# Side-chain swaps in a minibinder against endoribonuclease YbeY

Target, endoribonuclease YbeY from Gammaproteobacteria: MSIELDIQQAELLSDWSLTNVVQQMLDDLLQQLQAEQTYVCAVCLVDEATSAEMNNQYRHKQGATNILSFPYEAMPGVETNLLGDLIICAEVVLAEASAQNKTLEQHMSHLLVHGVLHLLGYDHVTDEQAEIMEQLEIATLAKAGFPNPYLQIDH

Starting binder: GAEETRAKMRELYEAFGQQERLDKSLAAFDLLTPEQQREVGELVALYNPEVMRRYRAGDGSAPAPFENFMIDLDILLIKLLGQNRKRAREERRR

Predicted starting complex, target first:
């Protein structure tokens, strides 16, 4: 069980690339969650204008956002390995990493785990759901050597 | 082919009353290479207008399978047009 990331428009975030460590981290997450097949996921880096347009059109919110997750729902009776799509705004991610004193790799790796969990059907609408999702994120990142993204932000 | 893909795009958009959005998508599709158009055709083939009509909401809102189609198509068109712009920049610099 694994996930194949199809990174699009990578030049918008030229200081970042998908490393073997991050790829293995995501494959281990899918294996831990007992995913039944190899999945494909598009990760499309976009500018602020595109992020804002999609955020408004599909989420009814104003402005650009760091990541939008769009799970793929196949028609009944259609088999597919498409997990869904992640739309990541390069400018927002860079600004957030700087503001939070995170490396770009730390922040992107967290966003990728977060996004993949959303595509797998996890949510954080309730406090219980948020705790479950956050614990999976923390554990997954720790196995790959990344710090807990939630402890360093608390005031 | 390309004409079959255009016809299916029209059918999907018409099924849900979204023809105003169709023109932008078709214009983007027509800027693609034949190989890129085949890739769009493969995506569009995953969606069945008959089945999607059965999910149509009674209040006129777009059903989830149609919204997924629109999102997936937008993402693919962004990708493919981005490839064309990158290629054109590189050719001008040579």
């Amino acid at each position: 069980m694994s996930i194949e990331l199809d990174i699009q428009q990578a030049e918008l975030l030229s200081d970042w690339s998908l490393t073997n460590v991050v790829q293995q981290m995501l494959d281990d997450l899918l294996q831990q969650l007992q995913a039944e097949q190899t999945y494909v996921c598009a990760v499309c880096l976009v500018d602020e204008a595109t992020s804002a347009e999609m955020n408004n059109q599909y989420r009814h919110k104003q402005g650009a956002t760091n990541i939008l997750s769009f799970p793929y729902e196949a028609m009944p009776g259609v088999e597919t390995n498409l997990l869904g799509d992640l739309i990541i705004c390069a400018e927002v991610v860079l600004a957030e990493a700087s503001a939070q004193n995170k490396t770009l790799e730390q922040h992107m790796s967290h966003l990728l785990v977060h996004g993949v969990l959303h595509l797998l059907g996890y949510d954080h609408v309730t406090d219980e759901q948020a705790e479950i999702m956050e614990q999976l994120e923390i554990a997954t990142l720790a196995k790959a050597g990344f710090p807990n993204p939630y402890l360093q932000i608390d005031h | 082919g390309a004409e079959e893909t255009r016809a299916k795009m029209r059918e999907l958009y018409e099924a849900f009353g979204q023809q105003e959005r169709l023109d932008k998508s078709l214009a983007a599709f027509d800027l693609l290479t034949p190989e890129q158009q085949r890739e769009v055709g493969e995506l569009v083939a995953l969606y069945n207008p008959e089945v999607m009509r059965r999910y149509r909401a009674g209040d006129g809102s777009a059903p989830a399978p149609f919204e997924n189609f629109m999102i997936d198509l937008d993402i693919l068109l962004i990708k493919l047009l981005g490839q064309n712009r990158k290629r054109a920049r590189e050719e001008r610099r040579r």

All structures and all effects on binding described here are computed predictions, not measurements.

1. Relative to the starting binder, the first template, N68H/D74F is predicted to enhance affinity. Binder Asp74 hydrogen-bonds to target Tyr58, whereas Phe74 lies against target Val46, Thr50 and Met54, a largely nonpolar patch that plausibly suits a ring. Binder Asn68 only grazes target Pro71 and Glu73, while His68 rests on target Tyr72. Neither swap can be credited alone, and both enter the template.

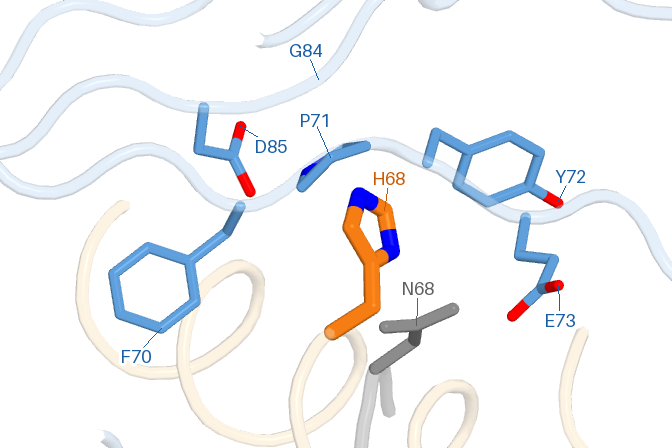
N68H near target Pro71, Tyr72 and Glu73, with the old side chain gray, the new one orange and target residues blue. Each close-up shows one of several predicted models, with close polar atoms joined by dashes; the text counts only contacts that most of the models share.

2. Candidate R21N/I71F, modelled against the target, shows a large loss in affinity. In the template, Arg21 forms a salt bridge with target Glu53 and a hydrogen bond with Gln57, while binder Ile71 nestles among target Met54, Tyr58, Phe70, Asp85 and Ile87. Asparagine may be too short and phenylalanine too bulky, but the candidate cannot be placed reliably. The template stands.

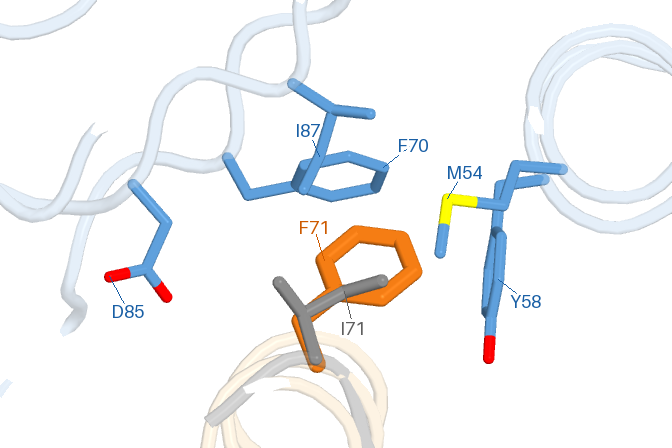
I71F laid onto the template's pose, among target Met54, Tyr58, Phe70, Asp85 and Ile87.

3. Of the template and candidate Y55W/K79L, the better predicted binder is the template, by far. Binder Tyr55 has no lasting contact here, but Lys79 pairs with target Asp6 and leans on target Gln8. The candidate's binding mode is uncertain. Losing the lysine is a likely cause, although the tryptophan may contribute.

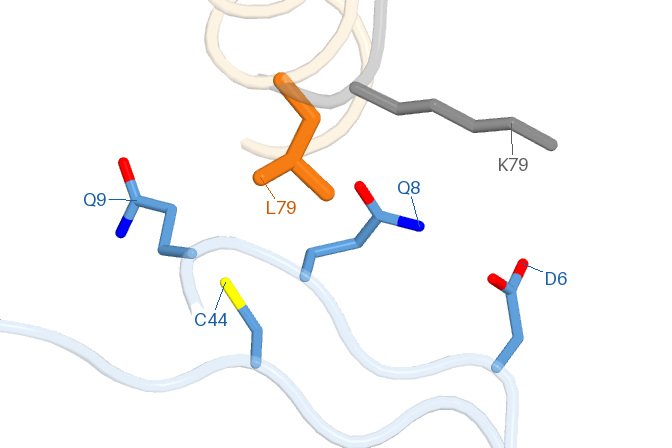
K79L overlaid on the template's pose, near target Asp6 and Gln8.

4. For the binder in complex with the target, E67D/I71H is predicted to reduce affinity sharply. Binder Glu67 lies along target Tyr58 and forms a salt bridge with target Arg59. Aspartate keeps the charge with less reach, and histidine brings a polar ring to the mostly hydrophobic seat of binder Ile71. Either could explain why no dependable complex emerges, and neither is kept.

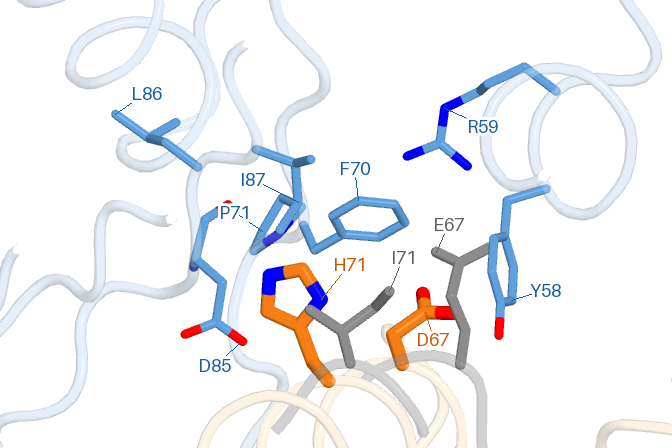
I71H and E67D laid onto the template's pose, with target Tyr58, Arg59, Phe70 and Ile87.

5. Candidate E67Y/D72A/F74Y shows a loss in computed affinity. It removes the acid of binder Asp72 from beside target Asp85, which should relieve repulsion. However, it also gives up the charge that pairs binder Glu67 with target Arg59 and adds a hydroxyl to the ring at binder position 74. With the geometry unresolved, these effects cannot be separated, and the template is retained.

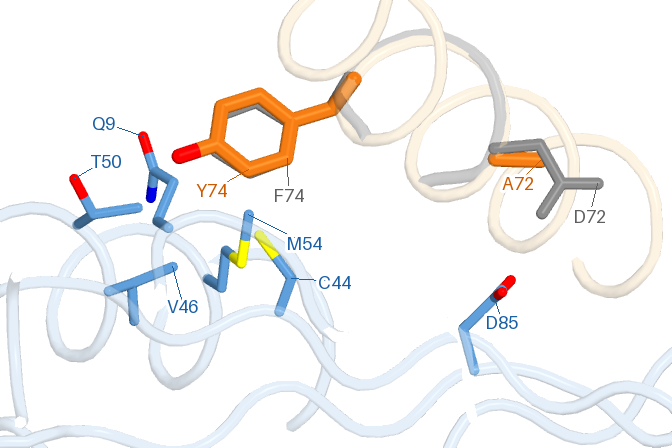
F74Y and D72A with target Val46, Thr50, Met54 and Asp85.

6. Between candidate F74V/I78Y/K79Q and the template, the prediction strongly favors the template. All the swaps alter contacts made by the binder's fourth helix: Phe74 with the patch around target Met54, Ile78 with target Gln9, and Lys79 with target Asp6 and Gln8. The candidate finds no clear placement. Lost surface at 74, added bulk at 78 and lost charge at 79 are all possible causes.

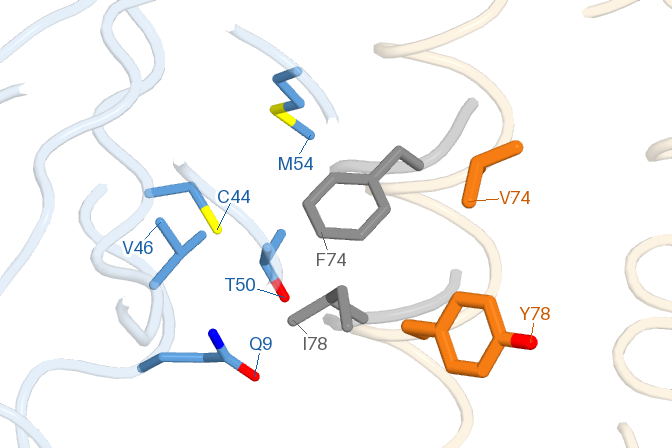
I78Y and F74V superposed on the template's pose, with target Gln9, Cys44, Val46, Thr50 and Met54.

7. Y47F/F74L is a strongly affinity-reducing change in the prediction, and is dropped. Binder Tyr47 only brushes target Tyr72, so suspicion falls more on binder position 74, where branched leucine may cover target Val46, Thr50 and Met54 less well than a flat ring. This is tentative, since the swaps come together and the resulting complex is ill defined.

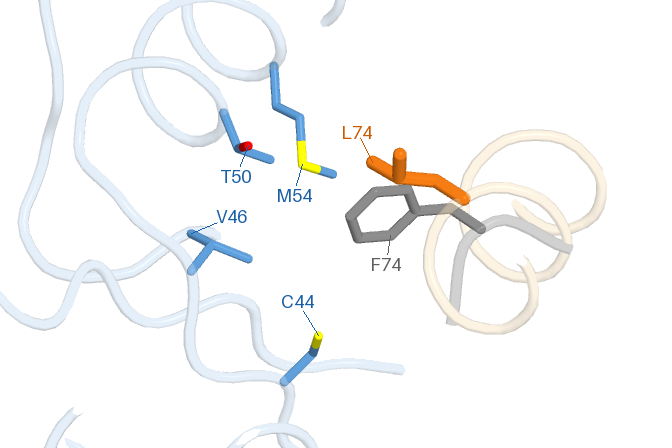
F74L beside target Cys44, Val46, Thr50 and Met54.

8. Candidate I75W, assessed against the target, gives a large predicted loss in affinity. Binder Ile75 sits on the target's strands, touching Ala42, Cys44, Asp85 and Ile87. With tryptophan the binder has no convincing position, probably because this surface leaves too little room for an indole. Isoleucine stays.

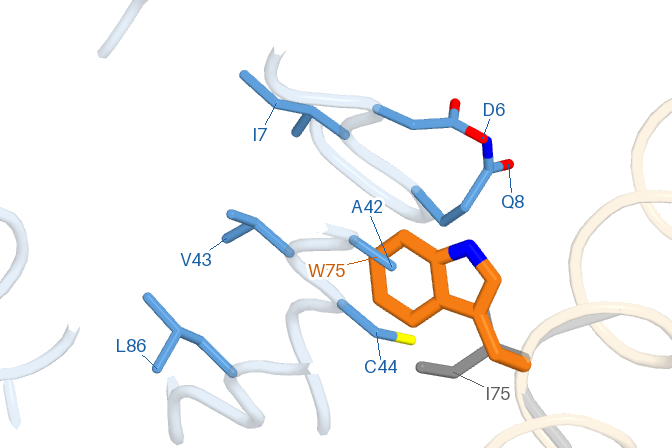
I75W laid onto the template's pose, near target Asp6, Gln8, Ala42 and Cys44.

9. Of the template and candidate K79F, the template is expected to bind far better. Phenylalanine cannot reproduce the salt bridge from binder Lys79 to target Asp6, and its rigid ring may fit poorly beside target Gln8. No trustworthy arrangement results, which suggests that this polar site prefers a flexible, positively charged side chain.

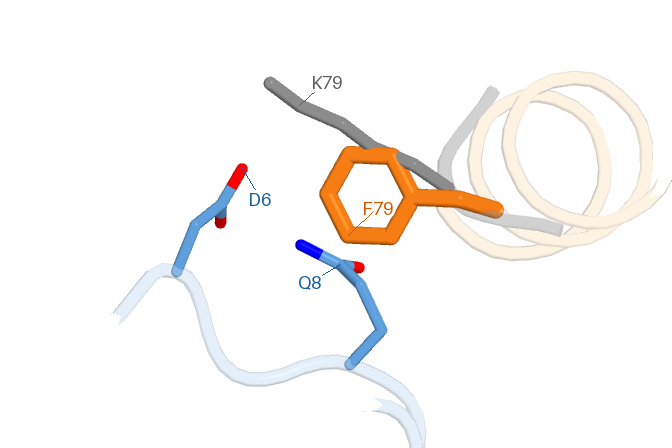
K79F overlaid on the template's pose, beside target Asp6 and Gln8.

10. In the modelled complex, E67F/H68R greatly reduces affinity. The swaps replace binder Glu67, which meets target Tyr58 and Arg59, and binder His68, which rests on target Tyr72. Lost charge pairing or the larger side chains may be responsible, but the candidate's orientation is too uncertain to tell. The template is unchanged.

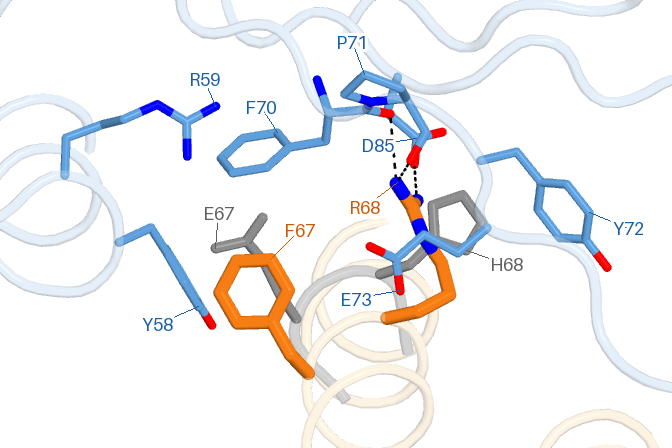
H68R and E67F with target Tyr58, Arg59, Tyr72 and Glu73.

11. Candidate F74M gives a loss in predicted affinity. The binder's methionine still touches target Met54 but lacks the ring's contacts with target Val46 and Thr50. Because this swap comes alone, it suggests that hydrophobicity is not enough and that the side chain needs to span the patch. Phe74 remains in the template.

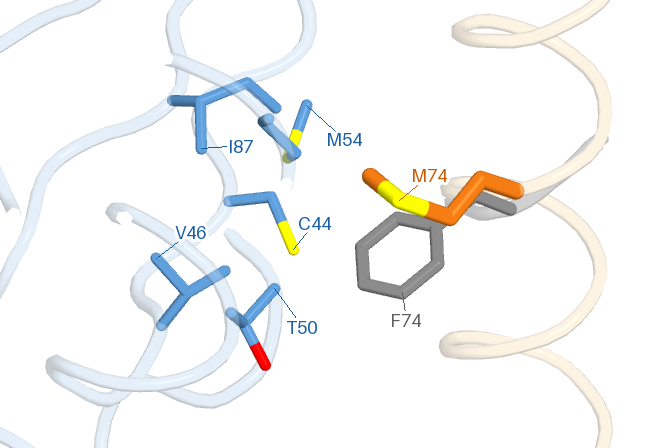
F74M with target Cys44, Val46, Thr50, Met54 and Ile87.

12. Of the template and candidate D72R, the better predicted binder is the candidate, by a wide margin. Binder Asp72 holds a negative charge close to target Asp85. Arg72 instead forms a salt bridge with that residue and lies against target Leu82, while binder Met52 regains a contact with target Met75. Turning repulsion into attraction probably explains much of the gain, and Arg72 joins the template.

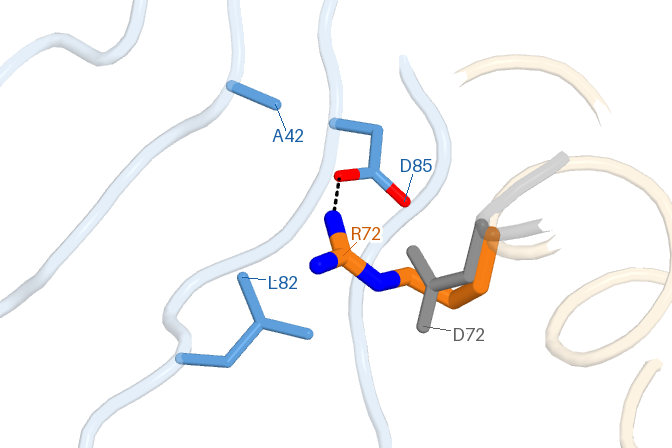
D72R with target Ala42, Leu82 and Asp85.

13. Y55S/H68Q is computed to be an affinity-enhancing change. Binder Gln68 keeps histidine's contact with target Tyr72, but its hydrogen bond goes to the target backbone at Glu73 rather than Pro71. Binder Ser55 only skims target Pro76, on which Tyr55 rests in this template. Elsewhere, binder Pro63 meets target Phe70 and Pro71, and binder Met70 meets target Tyr58. Binder Glu67 loses target Arg59 and Phe70, and binder Ile71 loses target Met54. The gain may reflect this wider resettling, and both swaps carry forward.

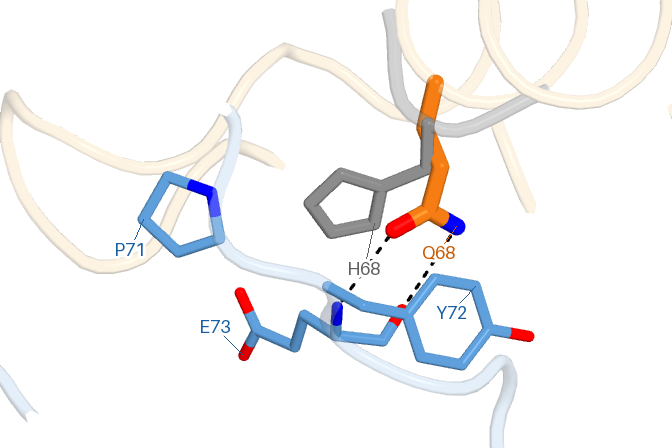
H68Q beside target Pro71, Tyr72 and Glu73.

14. Candidate S55Y/P65L/I78V, modelled against the target, shows a gain in affinity. Binder Leu65 presses on target Met75, which Pro65 scarcely reaches. Binder Val78 keeps isoleucine's contact with target Gln9 and adds Cys44, while the binder's restored Tyr55 has no steady partner. On the target's Met75–Pro76 loop, binder Leu46 and Glu50 take over from Val51 and Met52. Better nonpolar fit is a plausible reason, though no swap is isolated. The candidate becomes the template.

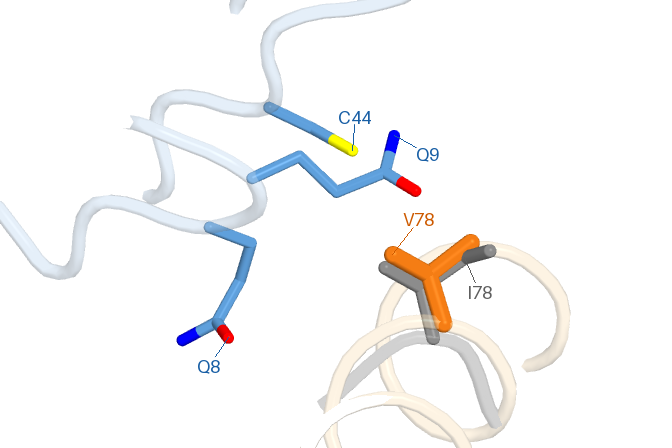
I78V near target Gln8, Gln9 and Cys44.

15. Of the template and candidate Y47Q, neither is predicted to bind clearly better. Binder Gln47 preserves tyrosine's contact with target Met75 and adds a hydrogen bond to target Tyr72. Binder Leu65 also reaches target Glu73, and binder Arg72 reaches target Tyr72. The added contacts bring no evident benefit, perhaps because burying a polar group offsets them, and the template keeps Tyr47.

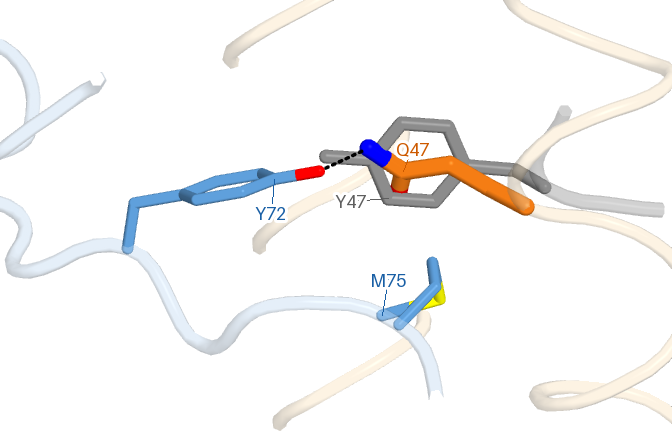
Y47Q with target Tyr72 and Met75.

The best design overall is candidate 14, which carries P65L, N68Q, D72R, D74F and I78V relative to the start. It is predicted to bind far better than the starting binder, with a confidently modelled interface.

Final binder: GAEETRAKMRELYEAFGQQERLDKSLAAFDLLTPEQQREVGELVALYNPEVMRRYRAGDGSAPALFEQFMIRLFILLVKLLGQNRKRAREERRR

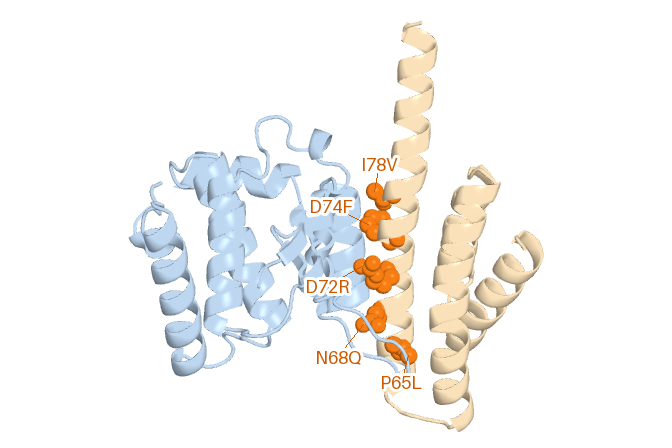
The whole final complex, with the target pale blue, the binder pale orange and side chains that differ from the start as orange spheres.

The predictions favor an interface carried by the binder's fourth helix. The clearest preferences are arginine at 72, opposite target Asp85, and phenylalanine at 74, across target Val46, Thr50 and Met54. Beside them, isoleucine suits binder position 75 and, less certainly, 71. Lysine is favored at 79, next to target Gln8, although its salt bridge to Asp6 is absent from the final model.

Grouped swaps lend weaker support to binder Gln68 against the target backbone at Glu73, binder Leu65 on target Met75, and binder Val78 by target Gln9 and Cys44. Outside this helix, binder Arg21, Lys24 and Arg54 supply polar partners for target Gln57, Glu53 and Glu73, respectively, and binder position 47 accepts tyrosine or glutamine. The predictions disfavor an acid facing target Asp85 and, on the binder, a side chain at 74 that covers less of its patch, a bulky ring at 75 or possibly 71, and a hydrophobic replacement for Lys79.